The target is a bacterial HicB family antitoxin from a type II toxin-antitoxin system, possibly a single domain of it: MRNYQFTVIVQQDEEGNYLAICPALQGCYAEGETPEEALGYLREVIQLHIEDRQARQEPIYEELFSQRLDIAA

The starting binder is an antibody Fv: VH: EVQLVESGGGLVQPGGSLRLSCAASGFTFSDYEMSWVRQAPGKGPEWVANINKSGTITHYVDSVKGRFTISRDNAKNSLYLQMNSLRAEDTAVYYCARVRFPFPSFDYWGQGTLVTVSS VL: DIQMTQSPSSLSASVGDRVTVTCRASEFVSLFLNWYQQKPGKAPKVLIYAAVRLQSGVPSRFSGSGSGTDFTLTISSLQPEDFATYYCQQGWSRALTFGQGTKLEIK

The two are predicted to dock like this:
């Protein structure tokens, strides 16, 4: 068993639903009615994406760091 | 055991209204999102509407927006579909379906109730 | 909306055959792809969810594969009770859509 660490992002949509995203894995997200529910669901989705990449022998790259950038527009 | 029982189907003229009900048992109803899925004769299923656990967020297929309203009463373990301004193309068997997360799928379906929209 | 196209539309096969059905999404759906079986007069029944995961109580001769846009349902050794119509369905977008179906008939 390997332990992986991923940075995740939680956003809220216009309807008040929560979207949790794992940027390191393409197409890896989950929705929930609270941030905690969305994160809990995301753990299950991450597990599926790890299993899929392992079955196809594709690399899983882990993040070195993450940062918030201020951008004037 | 999970049970979903639809009722309220029938024959109605174009422009008419009909209200479908779904009685749920065998699971904690308020823990699940619910959908209505319909199937016209000889066709594949078509998702119609979804409602979140609390009933505060709803989504509809474009062809029914403004005409159909999904709602739920968690105290009564019941799901509803109010159908207004019915058209011939709304003729189908209507299923109540439970939605599983985080991998959205319809893991339990009722037996369906037939809605026929005809002159 | 994401269109789901199944192939073939129908096929005939014998008990014991290995059968494959394909499903193509018009857009990326990640691993959010489900397979259903429907027999005449009955509601659909989920067989495979999350592209590859077997629903509890479904025989292991059923399997799913694929990701992104191209998916396959496989029945490794066809049994008499497997003659039915099979549907794929994407769970990626809020406007959930089904394929048109693949009817599997006895030869």
């Amino acid at each position: 068993m390997r332990n992986y660490q991923f940075t995740v992002i939680v956003q809220q949509d216009e309807e008040g639903n929560y979207l949790a995203i794992c940027p390191a894995l393409q197409g890896c997200y989950a929705e929930g009615e609270t941030p905690e529910e969305a994160l809990g669901y995301l753990r299950e989705v991450i597990q599926l994406h790890i299993e899929d990449r392992q079955a196809r022998q594709e690399p899983i790259y882990e993040e070195l760091f993450s940062q918030r950038l201020d951008i004037a527009a | 055991e999970v049970q979903l029982v639809e009722s309220g189907g029938g024959l109605v003229q174009p422009g008419g209204s009909l209200r479908l009900s779904c009685a749920a048992s065998g699971f904690t109803f308020s823990d699940y999102e619910m959908s209505w899925v319909r199937q016209a004769p000889g066709k594949g299923p078509e998702w119609v509407a979804n409602i979140n656990k609390s009933g505060t967020i709803t989504h509809y297929v474009d062809s029914v927006k403004g005409r159909f309203t999904i709602s739920r009463d968690n105290a009564k373990n019941s799901l509803y579909l109010q159908m207004n301004s019915l058209r011939a193309e709304d003729t189908a068997v209507y299923y109540c379906a439970r939605v599983r997360f985080p991998f959205p799928s319809f893991d339990y379906w009722g037996q369906g109730t037939l809605v026929t929209v005809s002159s | 909306d994401i269109q789901m196209t199944q192939s073939p539309s129908s096929l005939s096969a014998s008990v014991g055959d290995r059968v494959t059905v394909t499903c193509r999404a018009s857009e990326f759906v990640s691993l959010f792809l489900n397979w259903y079986q429907q027999k005449p007069g009955k509601a659909p029944k989920v067989l495979i969810y999350a592209a590859v995961r077997l629903q509890s109580g479904v025989p292991s001769r059923f399997s799913g594969s694929g990701s992104g846009t191209d998916f396959t349902l496989t029945i490794s050794s066809l049994q008499p009770e497997d003659f039915a119509t099979y549907y794929c369905q994407q769970g990626w977008s809020r406007a959930l859509t089904f394929g048109q179906g693949t009817k599997l008939e006895i030869k």

The target site is largely acidic. Its helices present Tyr41, Val45, Leu48 and His49 among Glu37, Glu44, Glu51 and Asp52. Strands contribute Asp13, Tyr29 and Glu31, and loops add Glu15, Gln26, Gly27 and Glu33. Residues are numbered sequentially along each chain, and those marked heavy-chain or light-chain belong to the antibody. Every structure and effect on binding here is computed, not measured.

What does heavy-chain I57V + light-chain L31N do to the starting design?

Result: The variant ranks far worse. Originally, heavy-chain Ile57 rests against target Glu15, and light-chain Leu31 against target Leu48, His49 and Asp52. Both replacements offer less nonpolar surface, but the variant cannot be placed reliably, so the cause is uncertain.

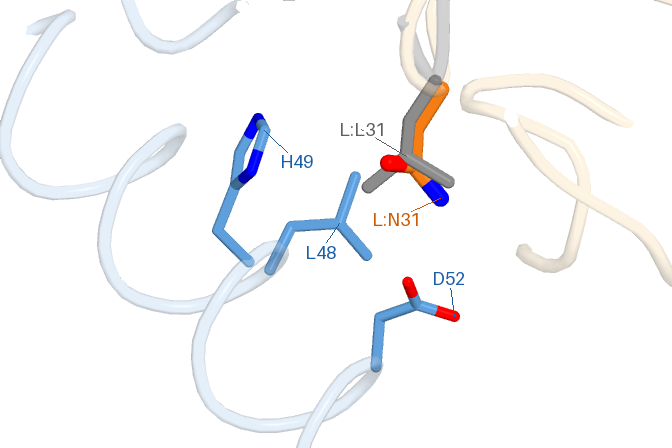
Light-chain L31N near target Leu48, His49 and Asp52, with the old side chain gray, the new one orange and target residues blue. In every panel, a dashed line is a polar contact in that particular model; some don't hold up in repeat predictions, and the text doesn't count them.

How does heavy-chain F101L, in CDR-H3, fare?

Result: Predicted binding is stronger, and this becomes the running best. Leucine lies against target Tyr41 just as phenylalanine did. An aromatic ring seems unnecessary here, though the contacts do not explain the gain.

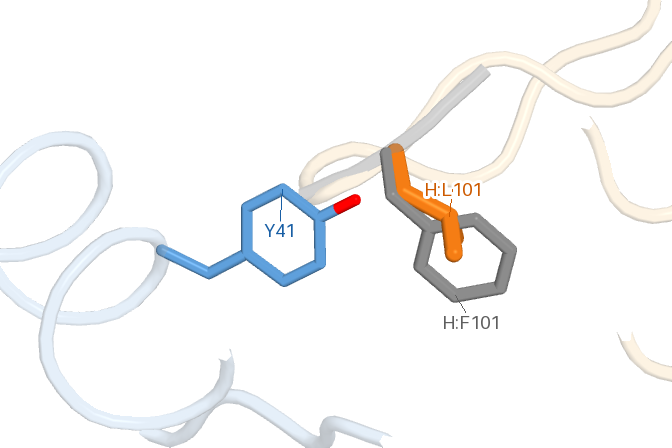
Heavy-chain F101L beside target Tyr41.

What about heavy-chain P102L, next door?

Result: A large predicted loss. Proline nestles against target Tyr41, Glu44 and Val45, whereas the leucine variant has no dependable placement. Proline's compact ring, which also restricts the backbone, may hold the loop in a shape that fits this helix.

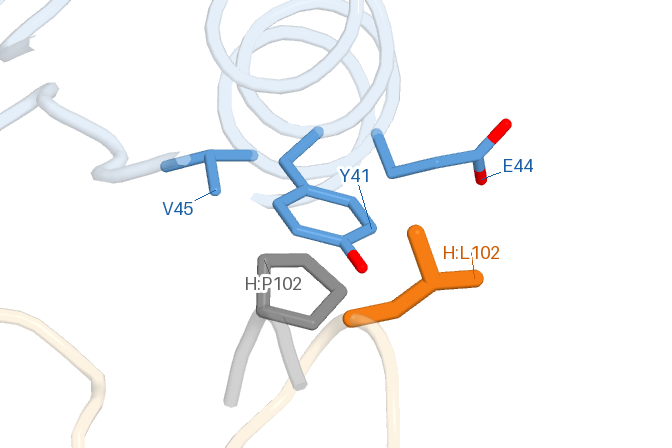
Heavy-chain P102L with target Tyr41, Glu44 and Val45.

What follows from light-chain F28Y + S30P, in CDR-L1?

Result: This variant ranks worse. Light-chain Tyr28 keeps phenylalanine's contact with target Gln26 but loses Gly27. Light-chain Ser30 hydrogen-bonded to target His49 and the Gly27 backbone, which proline only grazes. Proline cannot donate hydrogen bonds, a plausible cost, although either mutation could be responsible.

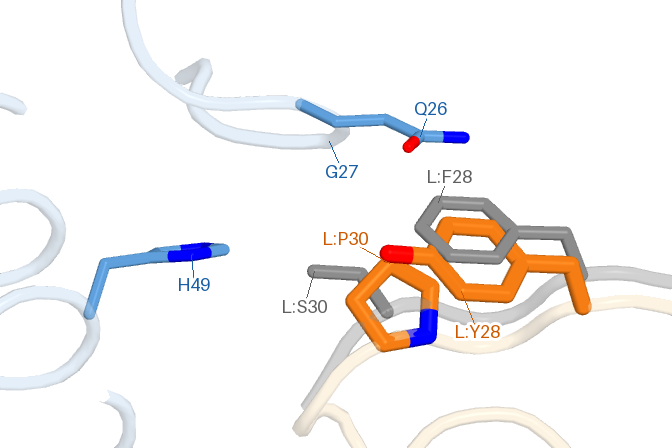
Light-chain F28Y + S30P with target Gln26, Gly27 and His49.

What happens with light-chain F32Y?

Result: Predicted binding is about the same, and the running best stays. Phenylalanine touched target Val45; tyrosine instead hydrogen-bonds to the backbone of target Tyr29. Meanwhile, light-chain Ser30 loses its bond to target His49, so gains and losses may cancel.

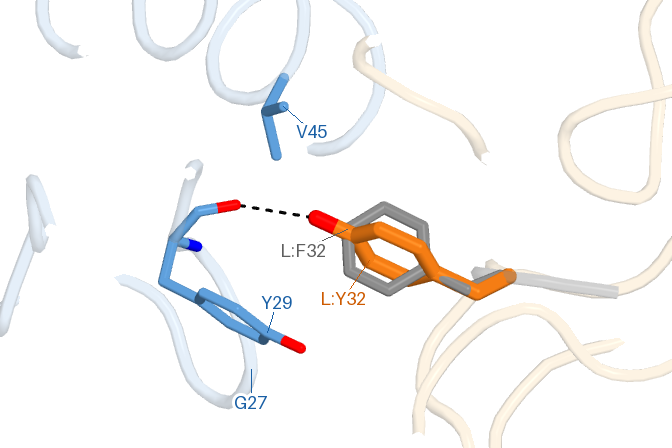
Light-chain F32Y with target Gly27, Tyr29 and Val45.

How does heavy-chain N52T, in CDR-H2, compare?

Result: It ranks about level and is not kept. Threonine preserves asparagine's contact with target Glu33 and adds a hydrogen bond, as does the heavy-chain Ser54 backbone. Heavy-chain Glu33 no longer crowds that target glutamate, but heavy-chain Lys53 loses its packing there. Extra hydrogen bonds need not bring a net benefit.

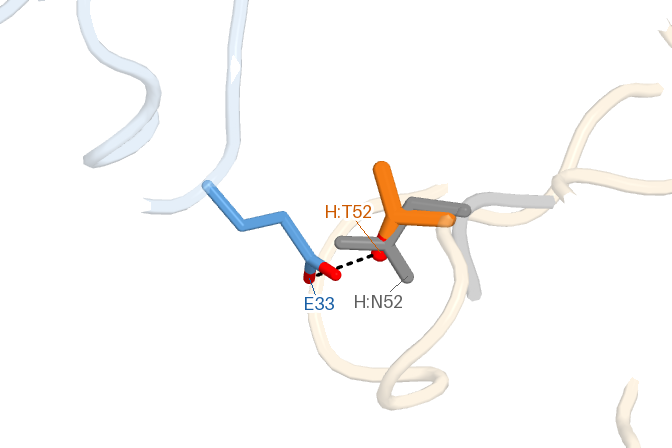
Heavy-chain N52T beside target Glu33.

What is the effect of heavy-chain P102I?

Result: The variant is predicted to bind far more weakly. As with leucine, no trustworthy arrangement replaces proline's fit against target Tyr41, Glu44 and Val45. Hydrophobic character alone appears insufficient here.

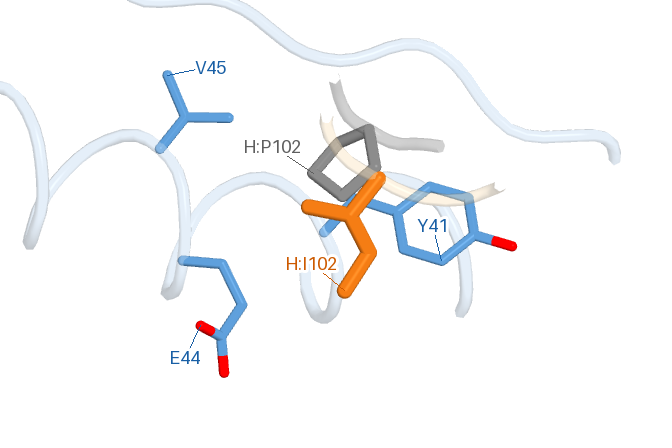
Heavy-chain P102I with target Tyr41, Glu44 and Val45.

What does heavy-chain E33K + light-chain W92Y do?

Result: A predicted gain, making this the running best. Heavy-chain Glu33 sat near the like-charged target Glu33, while lysine has no persistent target contact. Light-chain Tyr92 retains tryptophan's contact with target Tyr29, gives up Gly27, and makes a backbone hydrogen bond to Tyr29. Relief of repulsion is a reasonable explanation, but neither mutation is tested alone.

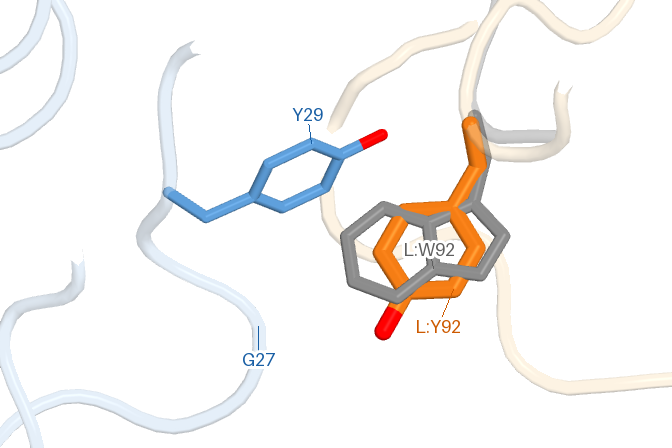
Light-chain W92Y with target Gly27 and Tyr29.

How does heavy-chain P102R + light-chain V52P fare?

Result: It ranks far worse. Heavy-chain Arg102 still touches target Tyr41 and Glu44, forming a salt bridge with the latter, but misses Val45. Light-chain Pro52 sits more fully against target Leu48 than valine did. Losing the heavy-chain proline may outweigh these additions, though the new proline could also be costly.

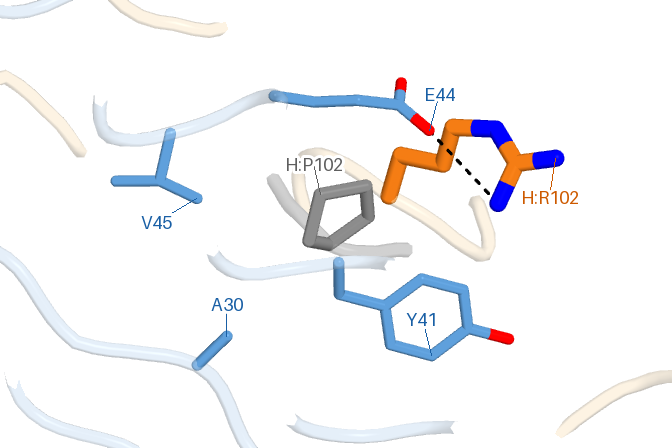
Heavy-chain P102R with target Ala30, Tyr41, Glu44 and Val45.

What about heavy-chain N52D?

Result: Predicted binding is weaker. Aspartate is nearly asparagine's shape and still touches target Glu33, but it places one negative charge beside another. Since neutral threonine is tolerated, repulsion is the likely cause.

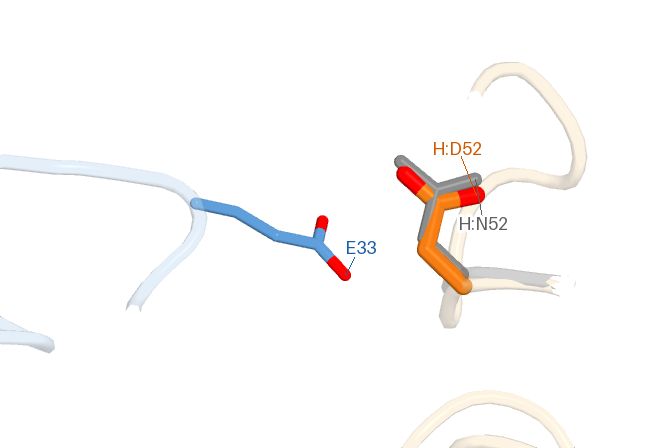
Heavy-chain N52D beside target Glu33.

What happens with heavy-chain K53Y?

Result: This variant ranks worse. Tyrosine keeps the packing and backbone hydrogen bond with target Glu33, but trades lysine's salt bridge to target Glu37 for contact there and hydrogen bonds to Glu37 and Tyr41. Heavy-chain Asn52 also gains a bond to target Glu33. On this acidic patch, positive charge seems worth more than these neutral interactions.

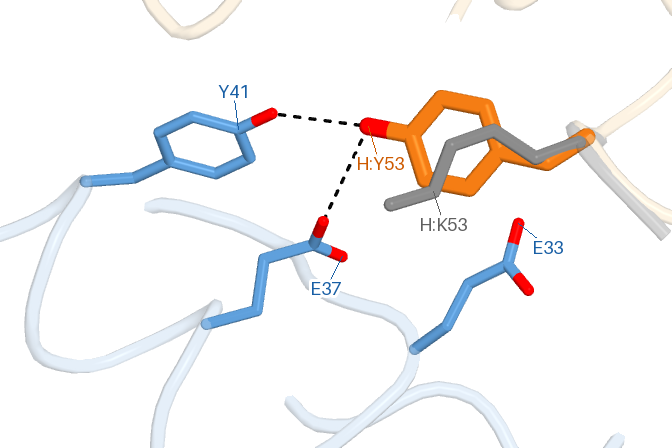
Heavy-chain K53Y with target Glu33, Glu37 and Tyr41.

How does heavy-chain K53E + light-chain F32W compare?

Result: The predicted loss is large. Heavy-chain Glu53 gives up the salt bridge and backbone hydrogen bond and faces like charges on target Glu33 and Glu37; heavy-chain Asn52 loses its contact too. Light-chain Phe32 lay against target Tyr29, and tryptophan also reaches Val45. Charge reversal is the likelier culprit, given the K53Y result, but it is not isolated.

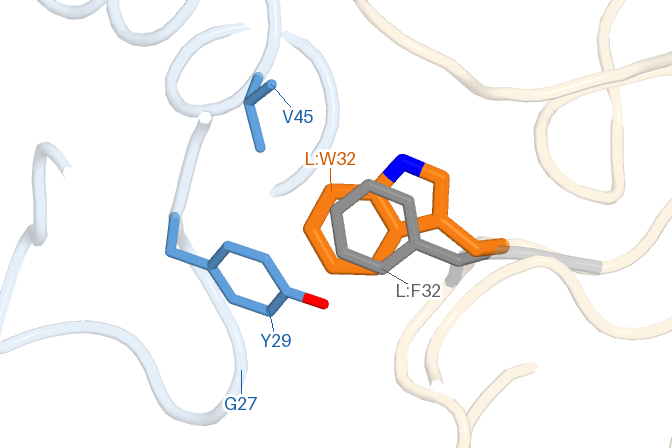
Light-chain F32W with target Gly27, Tyr29 and Val45.

What follows from light-chain R53S + Y92I?

Result: Predicted binding is far weaker. Light-chain Arg53 lay along target Leu48 and formed a salt bridge with Glu51, whereas short, neutral serine merely brushes Leu48. Light-chain Ile92 preserves tyrosine's packing and backbone hydrogen bond with target Tyr29. The contacts point toward the lost arginine, although the missing aromatic ring may also matter.

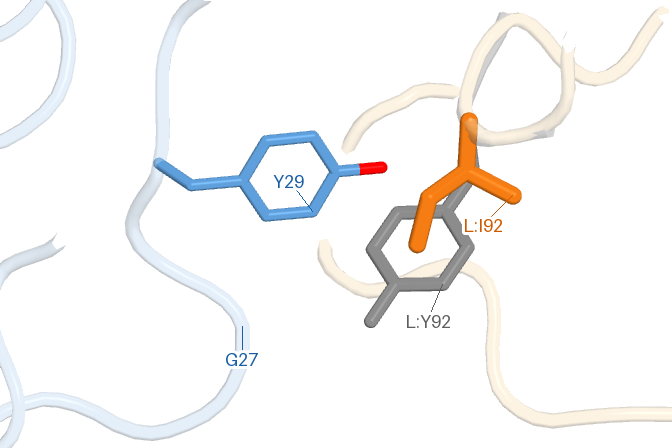
Light-chain Y92I with target Gly27 and Tyr29.

What is the effect of heavy-chain P104R + light-chain L31Y?

Result: The variant is predicted to bind more tightly and becomes the running best. Heavy-chain Pro104 had no lasting target contact; arginine hydrogen-bonds to target Tyr29 and forms a salt bridge with Glu31. Light-chain Tyr31 keeps leucine's contacts with target Leu48, His49 and Asp52, adding a hydrogen bond to Asp52.

Elsewhere, heavy-chain Lys33 now pairs with target Glu31 and light-chain Tyr92 reaches target Gly27, while light-chain Ser30 loses its bond to target His49. Both mutations plausibly help, but their shares are unknown.

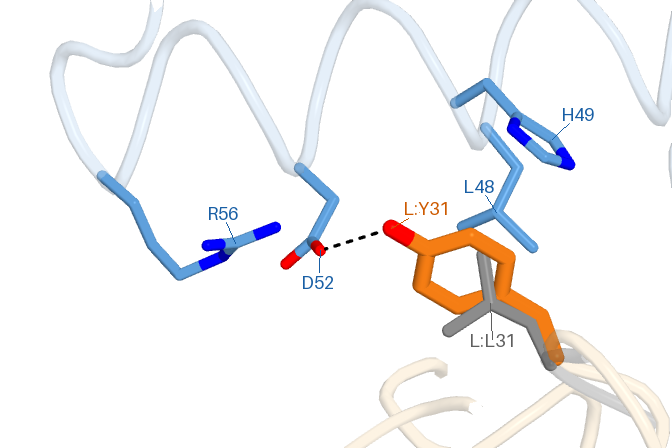
Light-chain L31Y with target Leu48, His49, Asp52 and Arg56.

What does heavy-chain P102E + light-chain Y31R do?

Result: It ranks far worse. The mutations remove the proline against target Tyr41, Glu44 and Val45 and the tyrosine against target Leu48, His49 and Asp52. Both put charge onto partly nonpolar surfaces, and the glutamate might repel target Glu44. With no reliable placement, these remain conjectures.

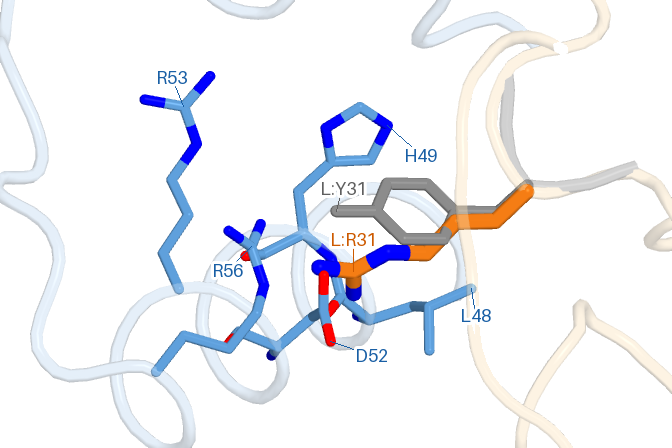
Light-chain Y31R, laid onto the earlier design's pose, with target Leu48, His49, Asp52, Arg53 and Arg56.

How does heavy-chain I57T + F103I fare?

Result: A predicted loss. Heavy-chain Ile57 rested against target Glu15, but threonine only skims Glu15 and Asn17. Heavy-chain Phe103 covered target Val45 and Leu48, while isoleucine scarcely reaches Leu48. Both smaller side chains loosen the packing, so either could account for the drop.

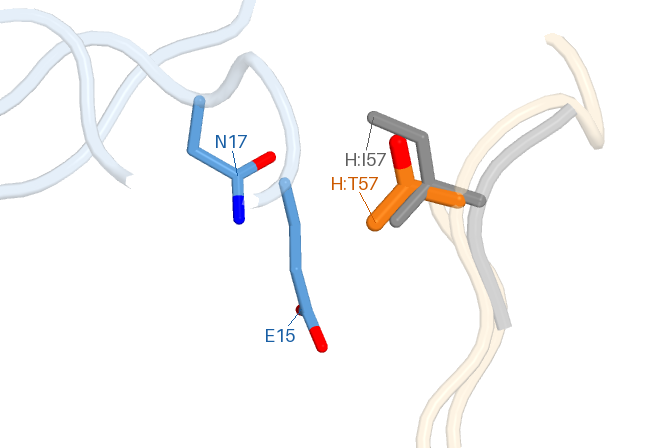
Heavy-chain I57T with target Glu15 and Asn17.

The overall best design carries heavy-chain E33K + F101L + P104R and light-chain L31Y + W92Y. It ranks far better than the start, and its interface is predicted with confidence: VH: EVQLVESGGGLVQPGGSLRLSCAASGFTFSDYKMSWVRQAPGKGPEWVANINKSGTITHYVDSVKGRFTISRDNAKNSLYLQMNSLRAEDTAVYYCARVRLPFRSFDYWGQGTLVTVSS VL: DIQMTQSPSSLSASVGDRVTVTCRASEFVSYFLNWYQQKPGKAPKVLIYAAVRLQSGVPSRFSGSGSGTDFTLTISSLQPEDFATYYCQQGYSRALTFGQGTKLEIK

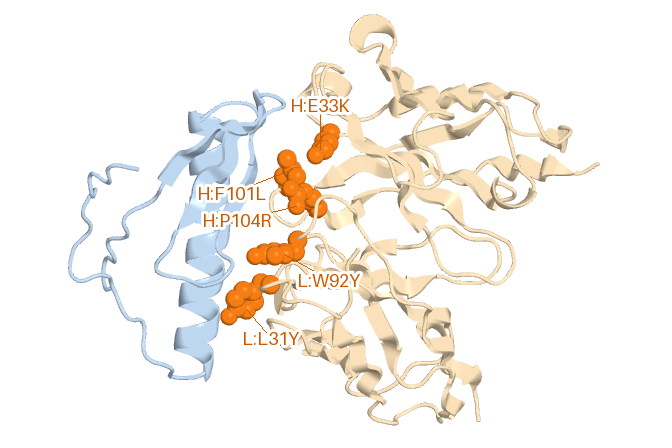
The final complex, with the target pale blue, the binder pale orange and side chains that differ from the start as orange spheres.

The predictions favor a binder that covers this target's nonpolar helical face and meets its acidic residues with positive charge. For the helical face, that means heavy-chain Leu101 against target Tyr41, compact Pro102 against Tyr41, Glu44 and Val45, and bulky Phe103 against Val45 and Leu48. Light-chain Tyr31 extends the cover across target Leu48 and His49 and hydrogen-bonds to Asp52.

Among the charges, heavy-chain Lys53 pairs with target Glu37, and heavy-chain Lys33 and Arg104 with target Glu31. Light-chain Arg53 pairs with target Glu51, and light-chain Arg94 with target Asp13, Glu15 and Glu31. Heavy-chain position 52 suits a small, neutral polar side chain. Light-chain Phe28, Ser30, Phe32 and Tyr92 line the target stretch from Gln26 to Tyr29, while heavy-chain Ile57 and His59 meet target Glu15. Several of these residues are never varied, or are varied only in pairs, so their individual importance is less certain.

The predictions argue against replacing heavy-chain Pro102, placing acidic side chains near target Glu33 and Glu37, giving up the salt bridges to target Glu37 and Glu51, or shrinking heavy-chain Ile57 and Phe103 together.